Biochemist: A lone arginine sits among the glutamates of one strand in this target, a restriction endonuclease domain-containing protein from Haloferacaceae. We have a 63-residue minibinder to set against it.

The target sequence is: MDDHPLAGKETAWEAVVDDMEATAEAYREEGWETTELHPGDVLPLTGVDIGIDAGEEFDDGQGDTTQTAADDGWSGLDVLLPGNEFTAVESVVETSRFDESEVLRTQEDGVVLAVVVMKAAAQKQAVFVPLYYDIADIAGVANAARSAGRLELALRPLSNDQRVLFALDDPELLLPE

The starting binder is: LYLIIEIEFEEEDLEELEEVIEYIEELASNDDGGNYLILLFQRRTSNGNIIYIIKVYRLPRLQ

Here is the predicted structure of the unmutated complex.
């Protein structure tokens, strides 16, 4: 037994990933450099301490945002990556400004399957983040993201002591209607 | 998986979308021995426009 969101949806997920690969090839034909990710797991997290995150322990270069509610921790989609893919993303975010995004999404039996394309147009770099969530599990993330006006993706390796953060400035690109 | 049909629609063309889905379902029901996956995608951009995309895949048969 597996309550995983992709259980019973493996063919649809394969189709989404295949479409991602084809899209990335089209980007490369237009001169982009692309990074296609293959997460091991994707979890919606609401109000959690994501541990030693990028903003709090080493280099708080984000500036401390003033929070008006009780500090409820972090909310967003947590994306587990193979170590080599995490290293690749780490490398491109050091040299590129990701300031555009788009989402291709579909839905099967209450599960959203999607590819988020993070774009650094000035550097012609694109990172393809395939992800999924059960709609029944997303309300907390959705409420937090709509309140904040942004939805964060936390990419992490298995070690769980490093993060790359991407943000969608329009949460509605990915959230259910 | 083999992508065999891909059709894009703008948001204002939803009636055409429904007609196309019905046509594809009719074709799939008449194809003896074929297995199909029909997915309705949305491509969403920051301008708020939604593009609807029907993708139809044919599954390979096992012999």

How do they meet?

Structural biologist: Every structure and binding outcome here is computed, with nothing measured. The binder's second strand pairs with the target strand carrying that arginine, Arg105, while neighbouring binder residues rest against the target helix around Ala15. This design is our baseline until a mutant improves on it.

Biochemist: What would you expect if the binder took Phe41 to His, Arg44 to Trp, Ile53 to Val and Tyr57 to Trp?

Structural biologist: Expect much weaker binding. The mutant has no reliable placement on the target. In the baseline, Phe41 covers the target's Val16 and Leu104, Arg44 pairs with its Glu177, and Tyr57 touches its Ala15. Several interface residues change at once, so none can be singled out.

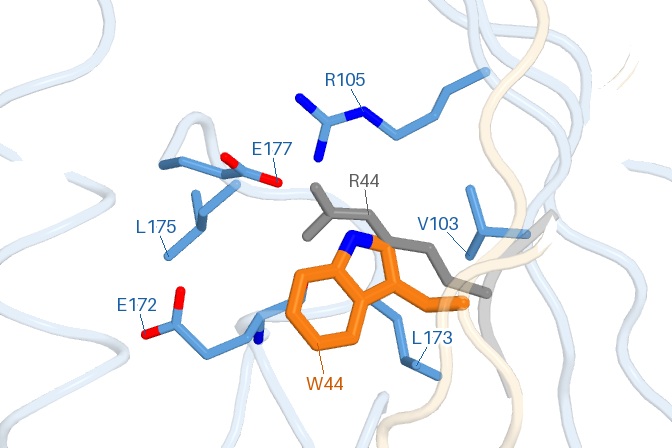
Arg44 to Trp, overlaid on the earlier pose near Arg105 and Glu177, with the old side chain gray, the new one orange and target residues blue. Each close-up shows one of several predicted models, with close polar atoms joined by dashes; the description keeps to bonds found in a majority of the models.

Biochemist: How do Leu1 to Pro, Gln42 to Arg, Ile54 to Val and Val56 to Ala look for binding?

Structural biologist: Very poor; predicted binding deteriorates sharply. Arg42 keeps the backbone pairing and reaches the target's Glu177, but puts positive charge beside its Arg105. The binder shifts, and Pro1 lacks leucine's contact with the target's Ala15. Repulsion may contribute, as may smaller side chains at 54 and 56, away from the interface.

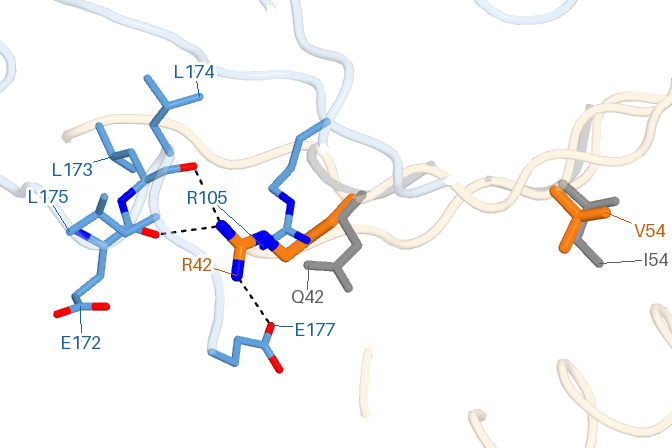
Gln42 to Arg and Ile54 to Val, with target Arg105 and Glu177.

Biochemist: Describe the change in predicted affinity from Asn47 to Lys with Ile51 to Gln.

Structural biologist: Predicted affinity rises, and this becomes the baseline. Loop residue Asn47 had no lasting contact, whereas lysine forms a salt bridge with the target's Glu100. Nearby, binder Ser46 gains a hydrogen bond to the target's Ser101 backbone. Gln51 stays off the interface, so the charge pair is the likelier cause.

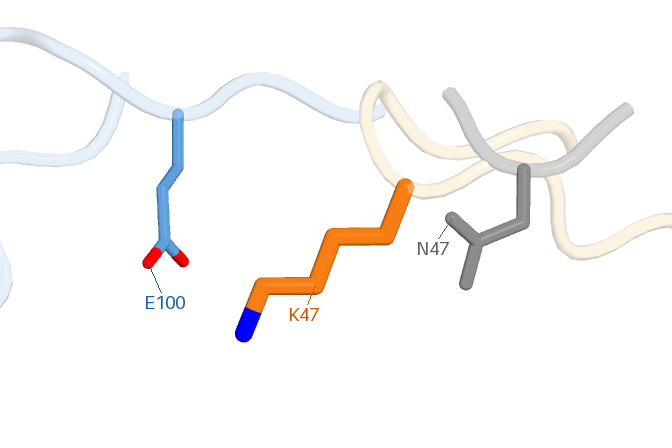
Asn47 to Lys, with target Glu100.

Biochemist: What's the effect of Ile38 to Ala, Leu39 to Phe, Phe41 to Val and Ile53 to Val?

Structural biologist: Negative, and strongly so in the prediction. Phe39 adds the target's Ala15 to its Ala12 contact, but Val41 retains only Leu104, giving up Val16 and Thr106. Val53 loses a faint touch on Leu104, and position 38 touches no target residue either way. Thinner hydrophobic coverage is a plausible explanation.

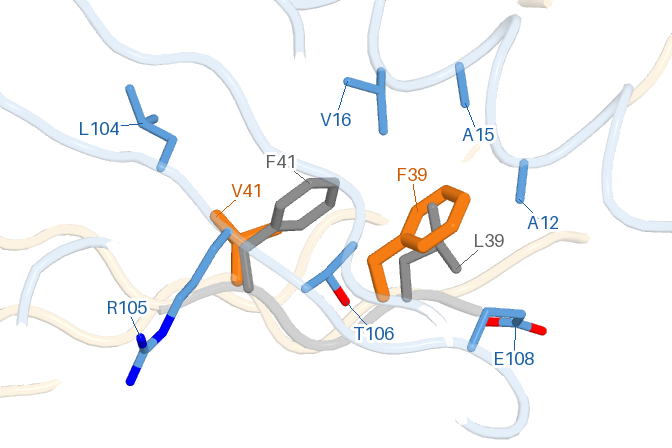
Leu39 to Phe and Phe41 to Val, with target Ala12, Ala15, Val16 and Leu104.

Biochemist: Is Leu1 to Gln with Leu40 to His an upgrade?

Structural biologist: No, more of a predicted sidegrade. Gln1 still lies against the target's Glu14 and Ala15 and adds a hydrogen bond to Asp18, perhaps worth little where water competes. Position 40 bonds to the target's Thr106 through its backbone, which histidine does too.

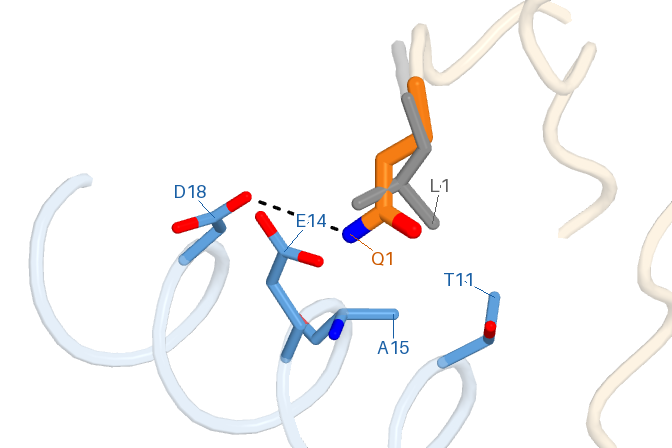
Leu1 to Gln, with target Glu14, Ala15 and Asp18.

Biochemist: What would you expect from Phe41 to Leu with Arg44 to Val?

Structural biologist: Expect weaker binding, likely. Leu41 holds the target's Leu104 and Thr106 but falls short of Val16. Val44 preserves the backbone pairing with the target's Val103 and the contact with Leu173. It removes a positive charge near Arg105, but from a broadly acidic neighbourhood. Either mutation could be responsible.

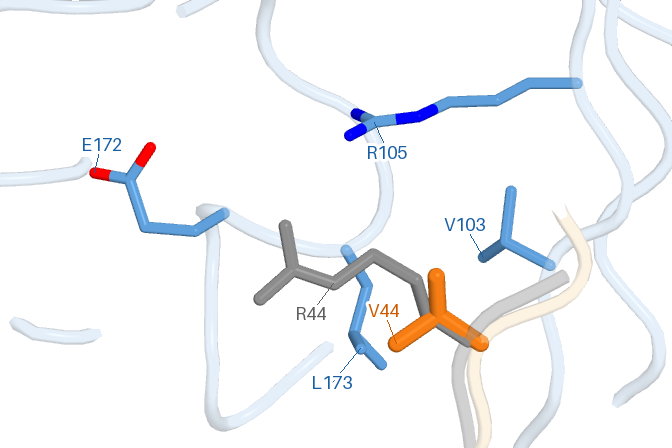
Arg44 to Val, with target Val103, Arg105 and Leu173.

Biochemist: How does Ser46 to Leu look for binding?

Structural biologist: Poor; modelled binding deteriorates. Serine, in the loop after the paired strand, hydrogen-bonds to the target's Ser101 backbone. Leucine loses that bonding and only grazes Ser101, Asp170 and Leu173, while binder Lys47 parts from Glu100. A small polar residue seems to hold this loop in place.

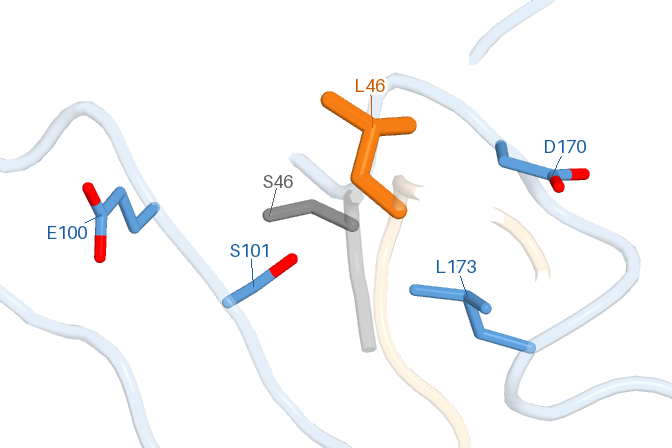
Ser46 to Leu, with target Glu100, Ser101, Asp170 and Leu173.

Biochemist: Describe the change in predicted affinity from Leu39 to Tyr, Phe41 to Leu, Arg43 to Leu and Ile53 to Pro.

Structural biologist: Predicted affinity falls steeply. No trustworthy complex emerges, so I can only reason from the baseline. Leu43 cannot replace arginine's salt bridge to the target's Glu102, positions 39 and 41 alter the hydrophobic face, and proline could disrupt the binder's third strand.

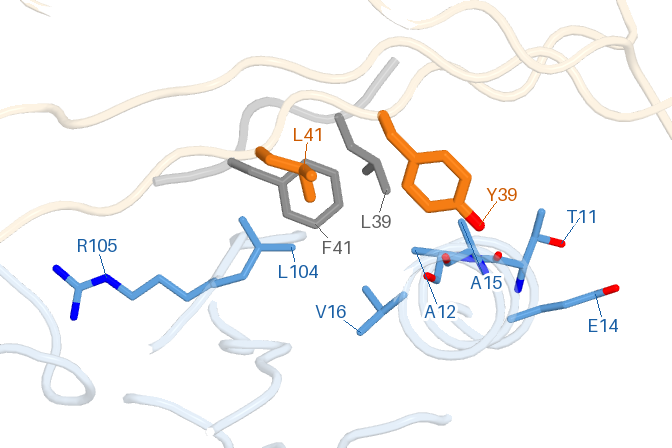
Leu39 to Tyr and Phe41 to Leu, overlaid on the earlier pose near target Ala12, Val16 and Leu104.

Biochemist: What's the effect of Gln42 to Trp?

Structural biologist: Negative, as predicted binding goes. Tryptophan keeps the backbone pairing, leans on the target's Arg105 and reaches Glu177, but loses glutamine's additional hydrogen bond to Arg105. A bulky ring may sit awkwardly between those charged side chains.

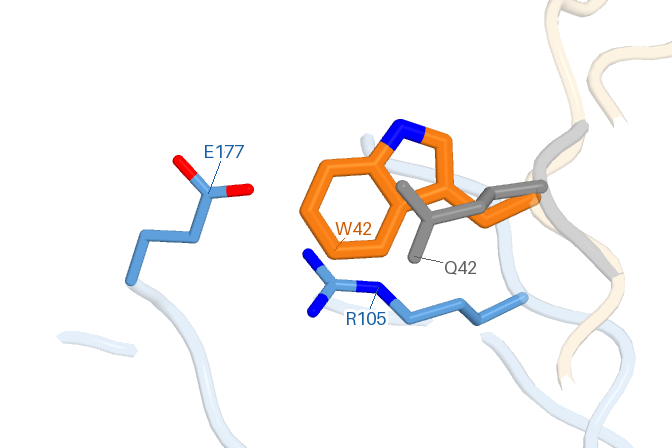
Gln42 to Trp, with target Arg105 and Glu177.

Biochemist: Is combining Leu1 to Arg, Leu37 to Phe, Phe41 to Met and Gln42 to Ser an upgrade?

Structural biologist: No, a sidegrade in the predictions. Arg1 forms salt bridges with the target's Glu14 and Asp18, and Phe37 covers Thr11 and Ala12 as leucine did. Meanwhile Met41 keeps only Leu104, and Ser42 only its backbone pairing with Arg105. Gains and losses may cancel.

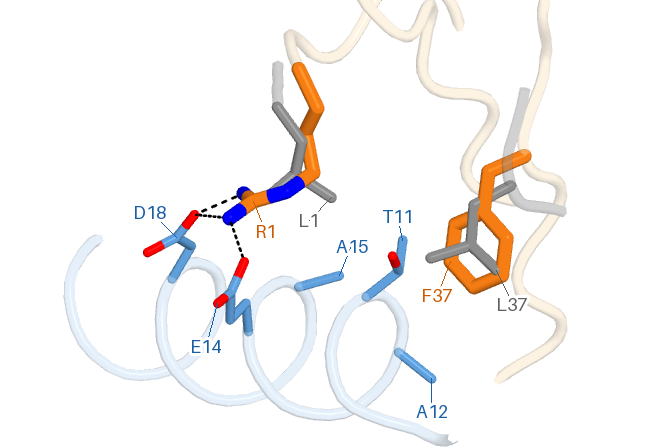
Leu1 to Arg and Leu37 to Phe, with target Thr11, Ala12, Glu14 and Asp18.

Biochemist: What would you expect from Leu1 to Pro, Leu14 to Arg, Gln42 to Glu and Ile54 to Val?

Structural biologist: Expect stronger binding, probably, making this the baseline. Glu42 turns glutamine's hydrogen bond with the target's Arg105 into a salt bridge. Pro1 adds a contact with Thr11, and binder Tyr57 gains a hydrogen bond to Asp19. Arg14 and Val54 stay off the target. Pro1 and Val54 also accompanied Arg42, which hints that the charge at 42 matters, though nothing isolates it.

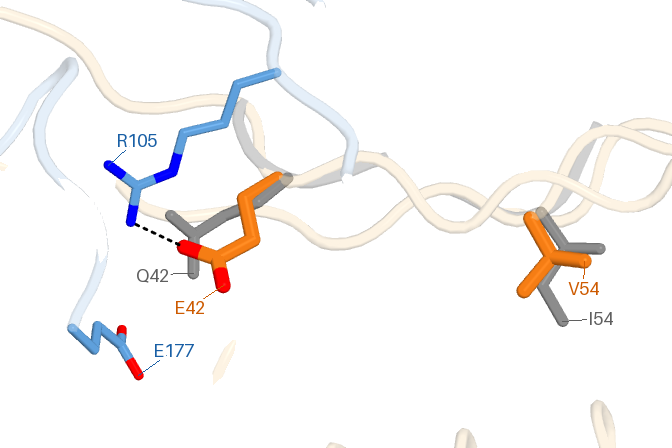
Gln42 to Glu and Ile54 to Val, with target Arg105 and Glu177.

Biochemist: How do Asp13 to Glu, Glu26 to Ala, Glu42 to Ile and Arg61 to Pro look for binding?

Structural biologist: Unremarkable, with predicted binding about unchanged. Ile42 gives up the salt bridge to the target's Arg105 but keeps the backbone pairing, and binder Arg44 gains a hydrogen bond to the Glu172 backbone. The other mutations lie off the interface. So that salt bridge appears dispensable in this combination.

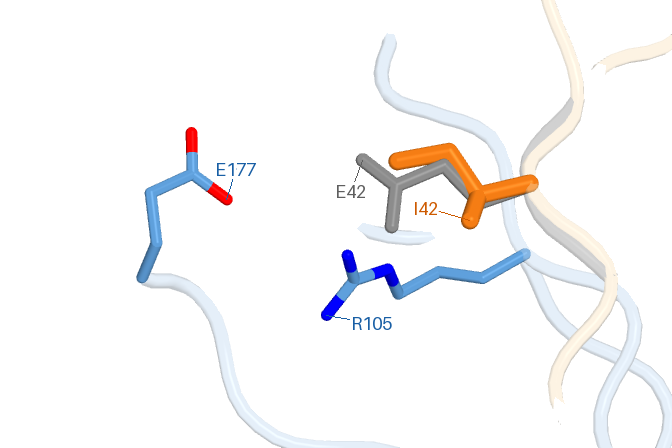
Glu42 to Ile, with target Arg105 and Glu177.

Biochemist: Describe the change in predicted affinity from Leu39 to Ile with Leu59 to Phe.

Structural biologist: Predicted affinity falls. Ile39 trades the target's Ala12 and Glu108 for Thr106, while Phe59 touches Thr11 as leucine did. Binder Pro1 loses Thr11 and Ala15, and Tyr57 loses its hydrogen bond to Asp19. The changed shapes may loosen the fit against the target helix.

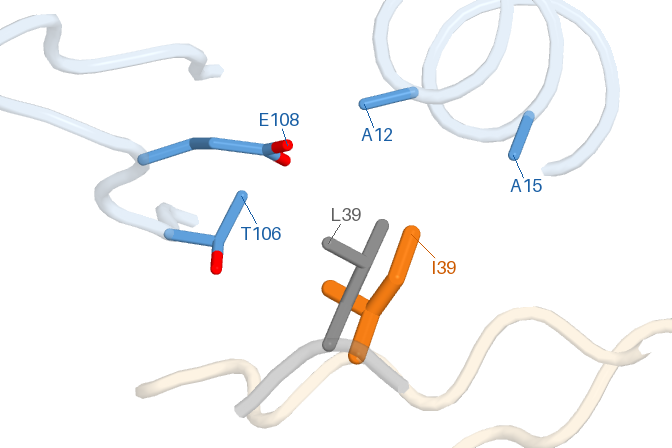
Leu39 to Ile, with target Ala12, Thr106 and Glu108.

Biochemist: What's the effect of Phe41 to Trp with Tyr57 to Phe?

Structural biologist: Negative, the prediction says. Trp41 touches the same target residues as phenylalanine, but Phe57 lacks the hydroxyl that bonded to the target's Asp19. Binder Leu39 also leaves Ala12, and Pro1 leaves Thr11. The missing hydroxyl, crowding by the larger ring, or both could explain it.

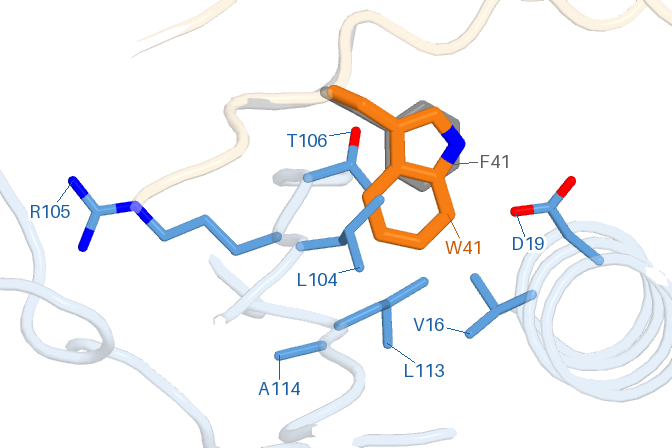
Phe41 to Trp, with target Val16, Leu104, Arg105 and Thr106.

Biochemist: Is Leu17 to Ala an upgrade?

Structural biologist: Yes, a predicted upgrade, and it becomes the baseline. Position 17 lies in the binder's first helix, and neither residue touches the target. The only interface difference is Pro1 losing the target's Thr11, so contacts don't explain the gain.

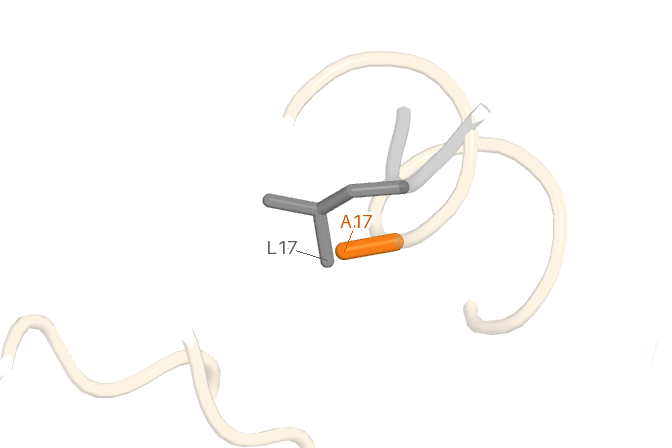
Leu17 to Ala, with no target residue close enough to draw.

Biochemist: What would you expect from Phe41 to His with Ser46 to Pro?

Structural biologist: Expect weaker binding, likely. The more polar His41 keeps only the target's Thr106, abandoning Val16, Leu104 and Arg105. Pro46 has neither a hydroxyl nor a backbone NH, and exchanges the Ser101 bonds for contact with Leu173. As with Leu46, the binder's Lys47 bridge to Glu100 disappears. Both mutations plausibly contribute.

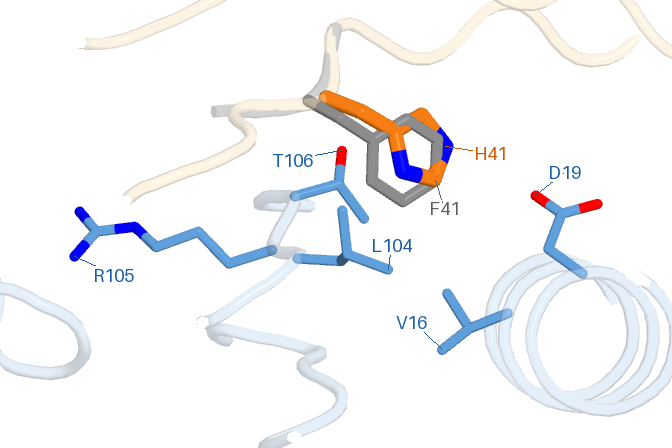
Phe41 to His, with target Val16, Leu104, Arg105 and Thr106.

Biochemist: How do Phe9 to Tyr and Glu26 to Ala look for binding?

Structural biologist: Unremarkable; computed binding is about level. These first-strand and helix positions miss the target before and after. Binder Arg44 loses its salt bridge to the target's Glu177, while Glu42 moves clear of that same acid, perhaps compensating.

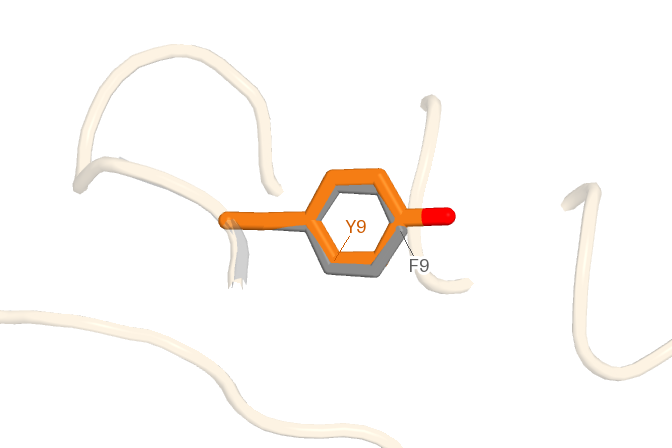
Phe9 to Tyr, with no target residue close enough to draw.

Biochemist: Describe the change in predicted affinity from Asp32 to Lys.

Structural biologist: Predicted affinity holds steady. This loop position has no lasting target contact with either charge, although binder Glu42 again moves clear of the target's Glu177. Adding positive charge without a partner seems to achieve little.

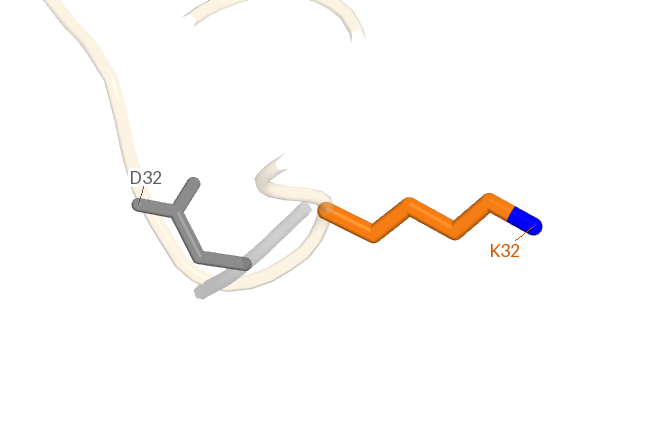
Asp32 to Lys, with the old binder overlaid on the new pose and no target residue close enough to draw.

Biochemist: Which design comes out best overall?

Structural biologist: The baseline carrying Leu1 to Pro, Leu14 to Arg, Leu17 to Ala, Gln42 to Glu, Asn47 to Lys, Ile51 to Gln and Ile54 to Val. Its predicted binding is far better than the starting design's, and its interface is confidently modelled.

Its sequence is: PYLIIEIEFEEEDREEAEEVIEYIEELASNDDGGNYLILLFERRTSKGNIQYIVKVYRLPRLQ

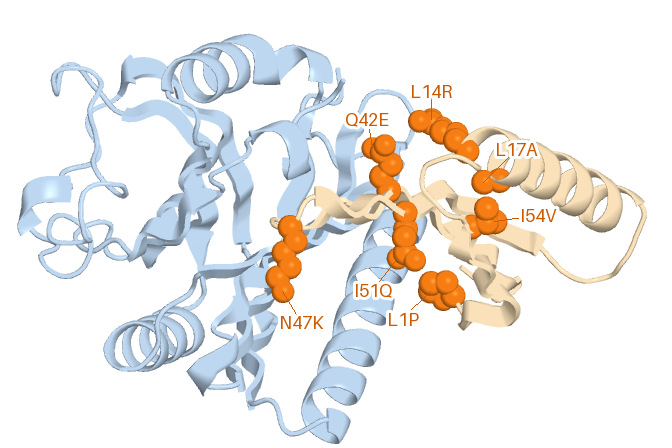
The final complex, with the target pale blue, the binder pale orange and side chains that differ from the start as orange spheres.

Biochemist: So what does this target want from a binder?

Structural biologist: The predictions favor a strand whose backbone, at binder positions 40, 42, 44 and 46, pairs with the target's Thr106, Arg105, Val103 and Ser101. They favor phenylalanine at 41, covering the target's Val16 and Leu104, though methionine passes in one combination. Leucines at 37, 39 and 59 suit the start of the target helix.

Positive side chains do well opposite acids: binder Arg43 at Glu102, Arg44 near Glu177, Lys47 at Glu100 and Lys55 at Asp19, where Tyr57 also lends its hydroxyl. Facing the target's Arg105, position 42 suits glutamate but tolerates glutamine, serine or isoleucine. Position 46 prefers small, polar serine, while position 1 is permissive.

The predictions argue against tryptophan at 42 and leucine at 46. With less certainty, because other mutations came along, they also disfavor arginine at 42, proline at 46, proline within the third strand, and histidine, valine, leucine or tryptophan at 41.